Q: The target is the UPF0102 protein CKL_1410 from Clostridium kluyveri: MHSFNKDIGSLGEDIAKNYLNQIGYTVLERNFRCKVGEIDIIGKDGDYICFIEVKSRYGKLYGNPCESVNYPKRLKIYKAANIYMLRKKLFKFNFRFDVIEIIFNTYNDVPSIKLIKDAFQI

The starting nanobody, numbered sequentially along its chain, is: QVQLVESGGGLVQAGGSLRLSCAASGFNSRLGIRYWYRQAPGKEREWVAAILQFGPEAEYADSVKGRFTISRDNAKNTVYLQMNSLKPEDTAVYYCYVNIGREYWGQGTQVTVSA

Predicted starting complex, target first:
Amino acid sequence: MHSFNKDIGSLGEDIAKNYLNQIGYTVLERNFRCKVGEIDIIGKDGDYICFIEVKSRYGKLYGNPCESVNYPKRLKIYKAANIYMLRKKLFKFNFRFDVIEIIFNTYNDVPSIKLIKDAFQI
Amino acid sequence: QVQLVESGGGLVQAGGSLRLSCAASGFNSRLGIRYWYRQAPGKEREWVAAILQFGPEAEYADSVKGRFTISRDNAKNTVYLQMNSLKPEDTAVYYCYVNIGREYWGQGTQVTVSA
Repeated sequence: MHSFNKDIGSLGEDIAKNYLNQIGYTVLERNFRCKVGEIDIIGKDGDYICFIEVKSRYGKLYGNPCESVNYPKRLKIYKAANIYMLRKKLFKFNFRFDVIEIIFNTYNDVPSIKLIKDAFQI
Repeated sequence: QVQLVESGGGLVQAGGSLRLSCAASGFNSRLGIRYWYRQAPGKEREWVAAILQFGPEAEYADSVKGRFTISRDNAKNTVYLQMNSLKPEDTAVYYCYVNIGREYWGQGTQVTVSA
């Protein structure tokens, strides 16, 4: 029986989901798509609905700078988030945008994980 | 700076109508959702209605569905709440709300519905 290979984006999303659960998030949905945008992970952290962008990459050295989410991407995420809130009627909750980085390396199987809560606004 | 300014509240008898307005400035009001919330004395703030600013969608709390209509005029950066068939239980301070990564509330406008 052969396992299938995942690209680092798909693997990073799996790692992110597990990490978020470990630290007390409830993961509500993955890969939400609508006509105006998409969201990698939607979770709940206390009274917040969290719209989470997953960034996966290789990094060879400690200290690589975290790349911010550019404005066009932020707009797409924001629009998709608002559609999600409307469709699910989640109006008892506030919402925010988080970024989680999964940094793979070439010398072992243990990625670095960096969660930035409330990472951007519009 | 972000500002939301509500107007149109007042005293009205049961069965009457009011139209509330929420004028917005300091952000791109053509994105996201504009909300109406209300808070009656001694009660928690509750959601009333929401309207998408970039599509046709609107949603209502069950308690107001069929009586209230939310609408928008994007040219004026204004959202309206048409309140018909008002009941004493609709008495509350009505708030306009937006979330653009942070939440912003208007100062509120009082609606009082007498028997």

A: All structures and effects on binding here are computed predictions, not measurements.

Q: What do L31I in CDR1, F54M in CDR2 and G101D in CDR3 together do to the binder's affinity?

A: They sharply lower predicted affinity. Originally, binder Leu31 rests against target Leu75 and Tyr78, binder Phe54 against target Val36, Lys79 and Ile83, and binder Gly101 grazes the surface. The variant has no reliable bound arrangement, so no single mutation can be blamed. The starting design remains the incumbent.

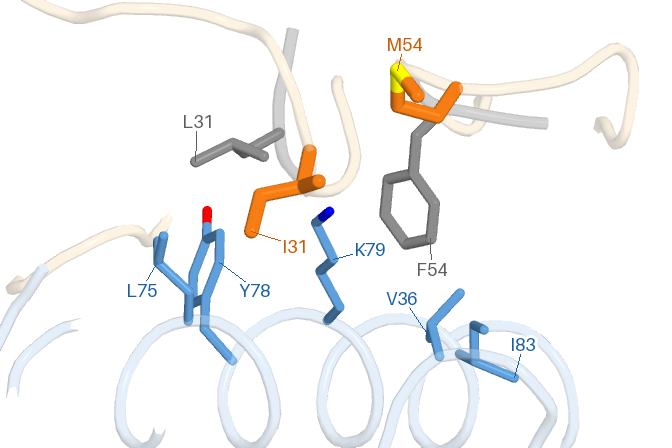
L31I and F54M overlaid on the earlier pose near target Val36, Leu75, Tyr78 and Ile83, with old side chains gray, new ones orange and target residues blue. The close-ups each come from a single predicted structure, whose polar contacts are dashed; the discussion ignores those that don't recur across predictions.

Q: How does the variant with G32S, Y97W and R102N stack up against the incumbent?

A: Behind it in predicted binding. In CDR3, binder Tyr97 hydrogen-bonds to target Asn94, whereas tryptophan, lacking the hydroxyl, only brushes it. Binder positions 32 and 102 stay peripheral. Elsewhere, packing on target Tyr78 and Leu86 thins, despite new contacts with target Arg87 and Ile122. The mutations' effects cannot be separated.

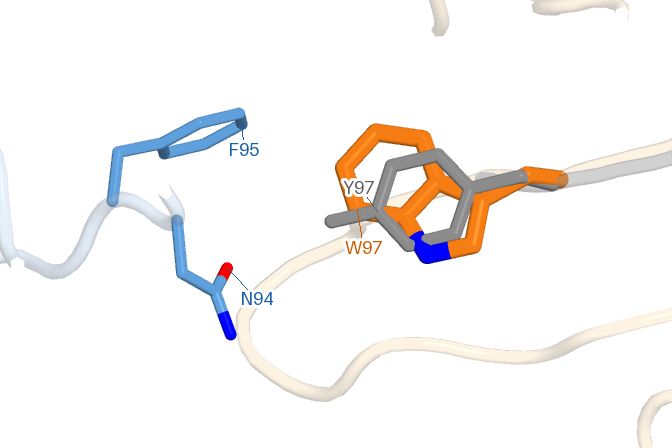
Y97W beside target Asn94 and Phe95.

Q: Is I100Y, in CDR3, likely to make the binder stickier?

A: No, predicted binding is about unchanged, so Ile100 stays. Its backbone hydrogen bond to the backbone of target Ile122 gives way to tyrosine packing against that residue, plausibly an even trade.

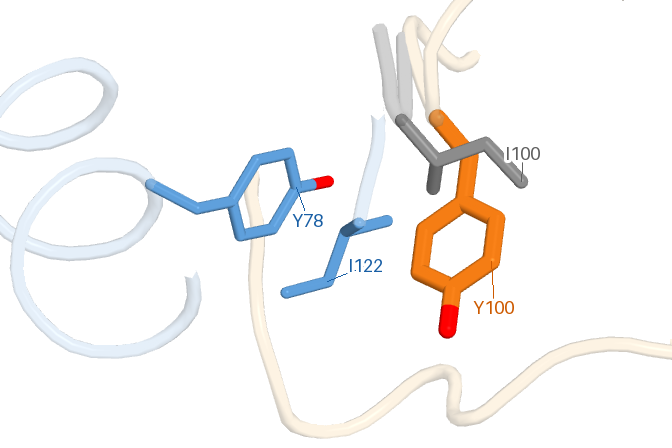
I100Y near target Tyr78 and Ile122.

Q: Is the variant with G32N, A50Y and G101L an upgrade or a downgrade?

A: A large predicted downgrade, with no dependable pose. Binder Ala50 sits against target Phe91, while both glycines skim the target. Each mutation enlarges a small residue, so crowding is a possible cause, though its location is unclear.

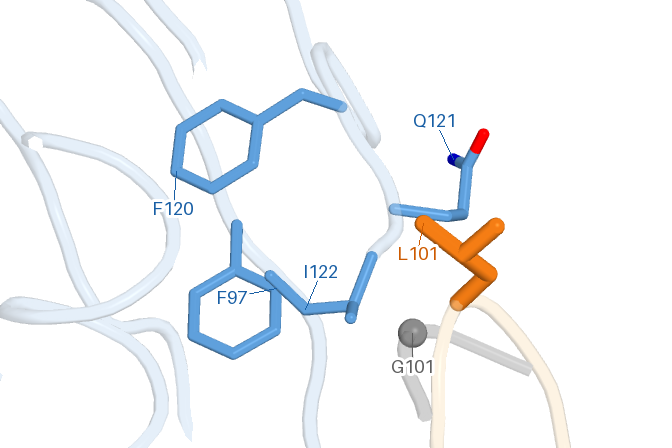
G101L overlaid on the earlier pose near target Phe97, Phe120, Gln121 and Ile122.

Q: How does I100L affect the thermodynamic favourability of binding?

A: It goes up in the prediction, and Leu100 joins the incumbent. Both residues make the same backbone hydrogen bond with target Ile122, so the contacts do not explain the gain. Leucine branches farther from the backbone and may fit this loop more comfortably.

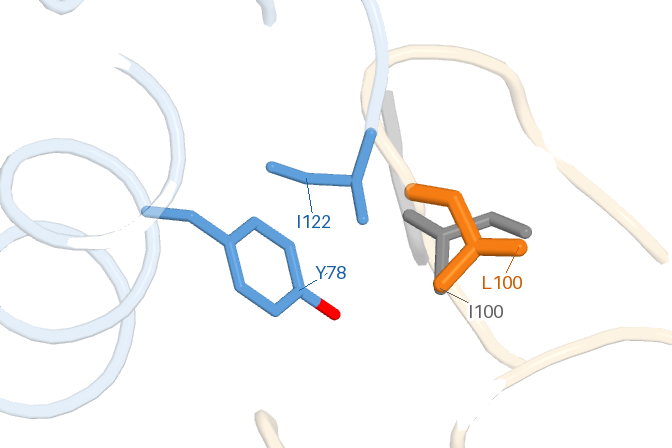
I100L beside target Tyr78 and Ile122.

Q: Is I33L, in CDR1, favourable or unfavourable for binding?

A: Favourable, as modelled, and it is carried forward. Binder Leu33 keeps the packing against target Asn82 and Leu86 and adds a backbone hydrogen bond to Asn82. The differently shaped hydrophobic side chain may let the backbone settle against this target helix.

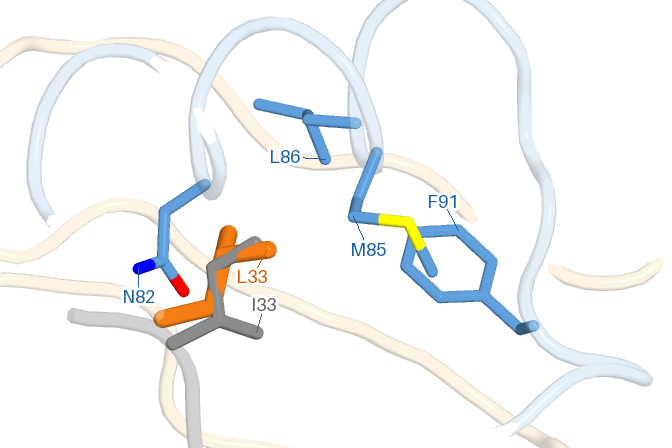
I33L among target Asn82, Met85, Leu86 and Phe91.

Q: What does E103F, in CDR3, do to affinity?

A: It lowers predicted affinity and is dropped. Binder Glu103 both packs against and hydrogen-bonds to target Asn94. Phenylalanine keeps the packing and reaches target Tyr48, but cannot make that bond, suggesting the asparagine prefers a polar partner.

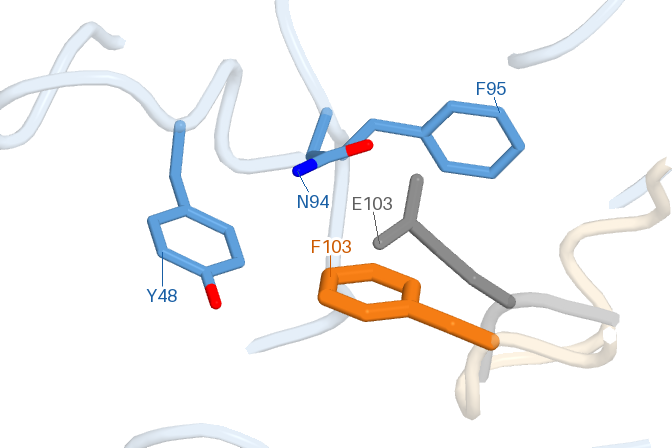
E103F near target Tyr48, Asn94 and Phe95.

Q: How does the L31T variant compare with the incumbent?

A: Roughly level in computed binding, so Leu31 stays. The smaller, more polar threonine still lies against target Leu75 and Tyr78 and also meets target Lys79. A large hydrophobic side chain seems unnecessary here.

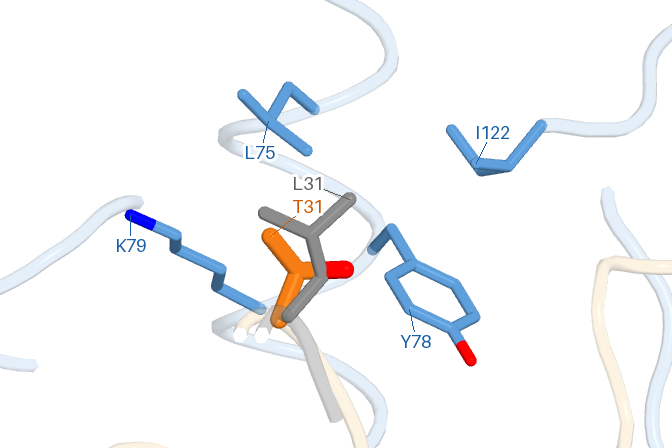
L31T beside target Leu75, Tyr78 and Lys79.

Q: Is A58K, in CDR2, likely to make the binder stickier?

A: No, binding is expected to hold steady, and the incumbent stands. Binder Ala58 has no consistent contact, and lysine only grazes target Leu86, apparently finding no partner for its charge.

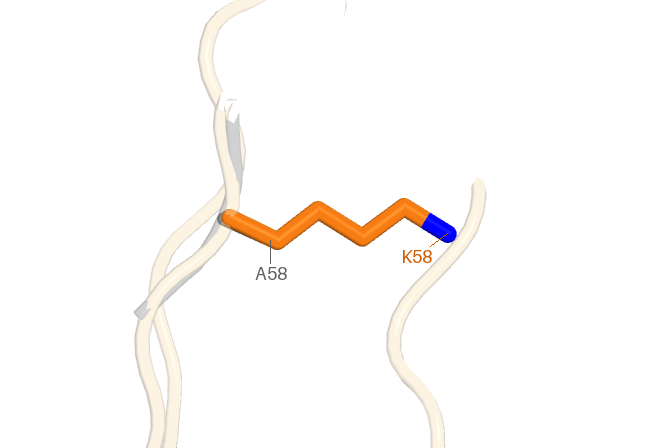
A58K, with no target residue close enough to draw.

Q: Is Y35N, in CDR1, an upgrade or a downgrade?

A: Neither; it is a predicted sideways move and is not kept. Both side chains contact target Phe91. Binder Leu33 gains packing on that ring but loses its hydrogen bond, and binder Glu57 stops packing on target Leu86. Target Lys89 switches salt-bridge partners from binder Glu59 to Asp62. These shifts may cancel out.

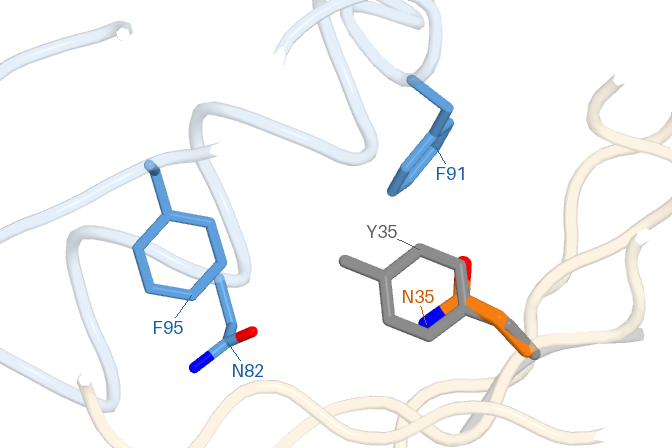
Y35N near target Asn82, Phe91 and Phe95.

Q: How is the favourability of binding affected by G101Y?

A: It falls steeply in the prediction, so Gly101 stays. Glycine lightly touches target Phe95, Phe97, Asp118 and Gln121. Tyrosine packs against Gln121, but the backbone hydrogen bonds from binder Leu100 to target Ile122 and binder Leu33 to target Asn82 disappear. The loop may need glycine's small size or flexibility, which also fits the poor showing of the variants containing G101D and G101L.

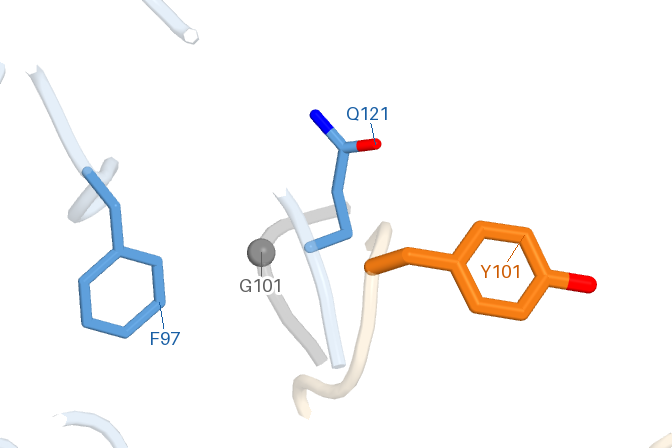
G101Y beside target Phe97 and Gln121.

Q: What do L31T, G32S and G55L together do to affinity?

A: They raise predicted affinity, and this variant becomes the incumbent. In CDR1, Thr31 adds packing on target Lys79 and a backbone hydrogen bond to target Asn82. Binder Ser32 packs against and hydrogen-bonds to target Tyr78, which glycine only skimmed. In CDR2, Leu55 gives target Ile83 a hydrophobic partner where glycine offered none. Binder Leu52 and Phe54 also pack more widely, although Leu33 loses its hydrogen bond and Glu57 its packing on target Leu86.

No mutation earns sole credit: L31T alone looks neutral, and Ser32 hardly engages in the earlier combination.

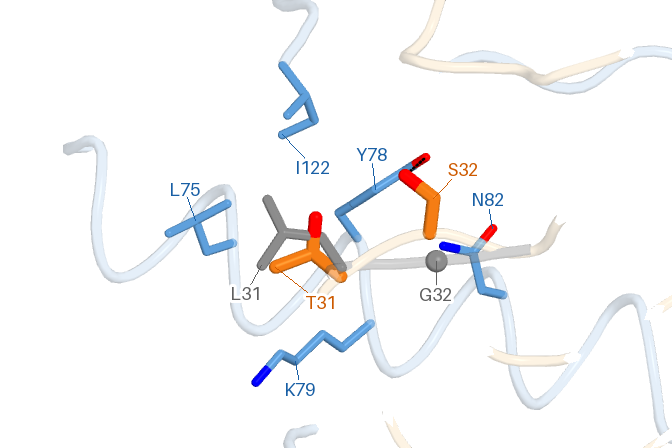
L31T and G32S near target Leu75, Tyr78, Lys79 and Asn82.

Q: How does the L100I variant stack up against this incumbent?

A: Behind it in modelled binding, so Leu100 stays. Either residue lies against target Tyr78 and bonds to the backbone of target Ile122. The contacts again offer no explanation, but the preference for leucine holds in both backgrounds.

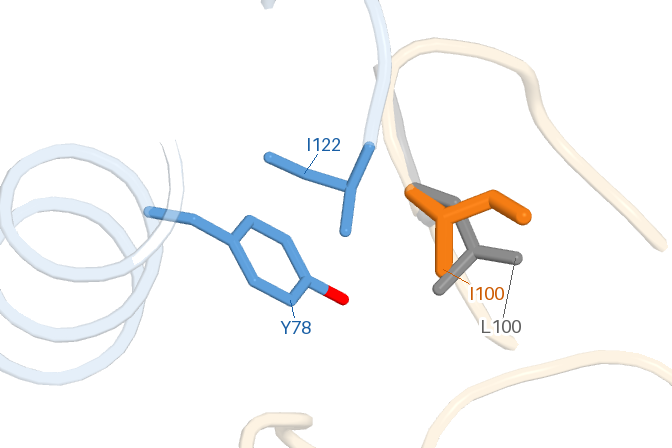
L100I beside target Tyr78 and Ile122.

Q: Is F54L likely to make the binder stickier?

A: No, it is predicted to be far less sticky. Binder Phe54 spans target Val36, Lys79, Asn82 and Ile83, whereas leucine retains only Lys79. A hydrogen bond gained between binder Asn99 and the backbone of target Phe95 does not compensate. The broad ring seems to cover a surface that leucine cannot, and it stays.

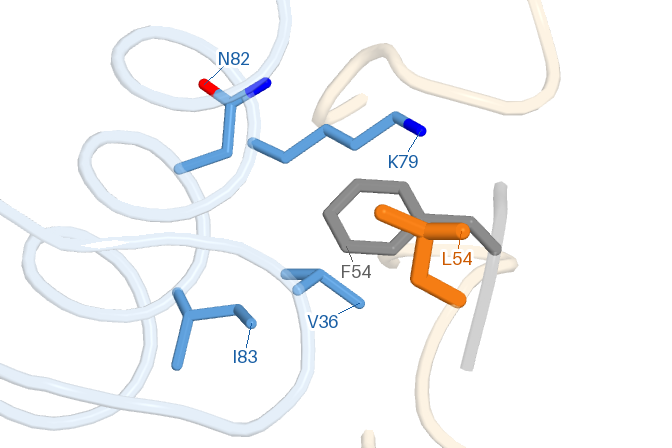
F54L among target Val36, Lys79, Asn82 and Ile83.

Q: Is E59Y, in CDR2, an upgrade or a downgrade?

A: A large downgrade in predicted binding. Binder Glu59 packs against target Leu86 and Lys89 and forms a salt bridge with the lysine; uncharged tyrosine keeps only Leu86. Binder Thr31 and Ser32 also lose their hydrogen bonds to the target. The cost may reflect both the lost charge pairing and this wider loosening.

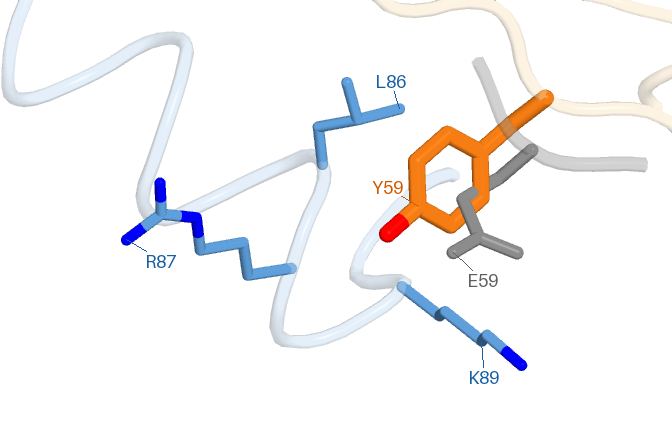
E59Y near target Leu86, Arg87 and Lys89.

Q: How do S32G, L52V and E57D affect the favourability of binding?

A: It drops greatly, as computed. Binder Gly32 lacks serine's hydrogen bond to target Tyr78. Binder Val52 keeps target Ile83 but loses Asn82 and Leu86, and binder Asp57 lacks the salt bridge that the incumbent's Glu57 makes with target Arg87. Binder Thr31 and Phe54 lose contacts too. Every mutation shortens a side chain, suggesting a shared loss of reach, and none is kept.

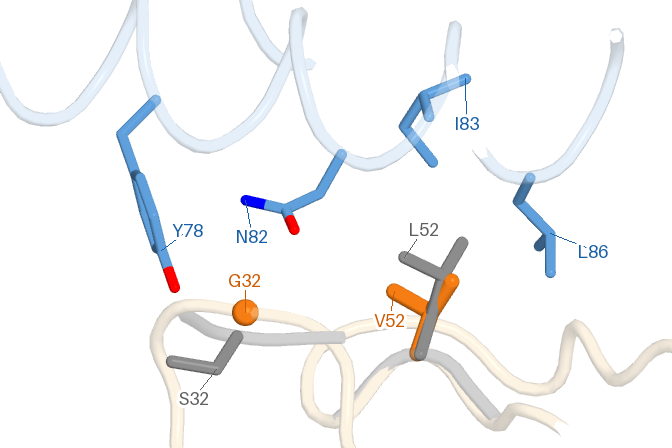
L52V and S32G near target Tyr78, Asn82, Ile83 and Leu86.

Q: Are L33Y, A58I and E59S together favourable or unfavourable?

A: Strongly unfavourable in the prediction, with no trustworthy pose. In the incumbent, Leu33 nestles against target Asn82 and Leu86, Ala58 is peripheral, and Glu59 pairs with target Lys89. Tyrosine might crowd the helix and serine removes a charge, but the cause remains uncertain.

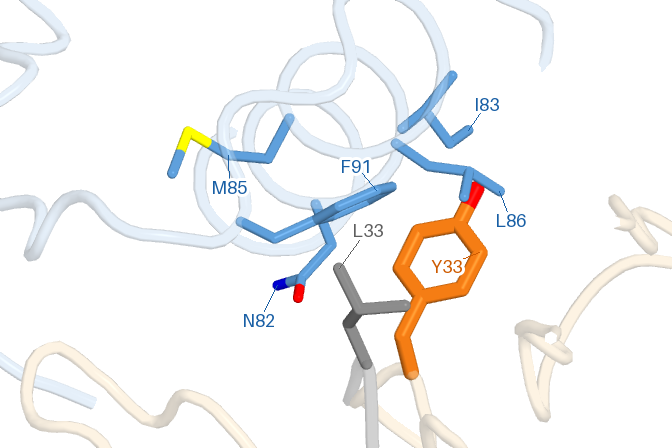
L33Y overlaid on the earlier pose near target Asn82, Met85, Leu86 and Phe91.

Q: Which design comes out best overall?

A: The one carrying L31T, G32S, I33L, G55L and I100L. It has a confidently modelled interface and is predicted to bind far better than the start: QVQLVESGGGLVQAGGSLRLSCAASGFNSRTSLRYWYRQAPGKEREWVAAILQFLPEAEYADSVKGRFTISRDNAKNTVYLQMNSLKPEDTAVYYCYVNLGREYWGQGTQVTVSA

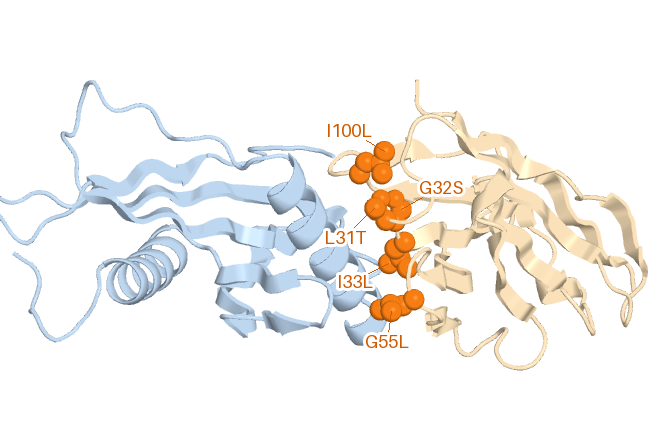
The final complex, with the target pale blue, the binder pale orange and side chains that differ from the start as orange spheres.

Q: What does this target want from a binder?

A: The predictions favour close coverage of the target's helical face from Leu75 to Arg87. On the binder, that means an aromatic ring at 54 and leucine at 33, with support from combined mutations for Leu52, Leu55 and small hydroxyl-bearing residues at 31 and 32. Binder glutamates at 57 and 59 complement target Arg87 and Lys89, while binder Tyr35, Trp47 and Ala50 surround target Phe91.

In CDR3, they favour leucine over isoleucine at 100, glycine at 101 and a hydrogen-bonding side chain at 103 for target Asn94. They argue against bulk at binder position 101, aromatic replacements for Glu59 or Glu103, and trimming the CDR2 side chains that reach the helix.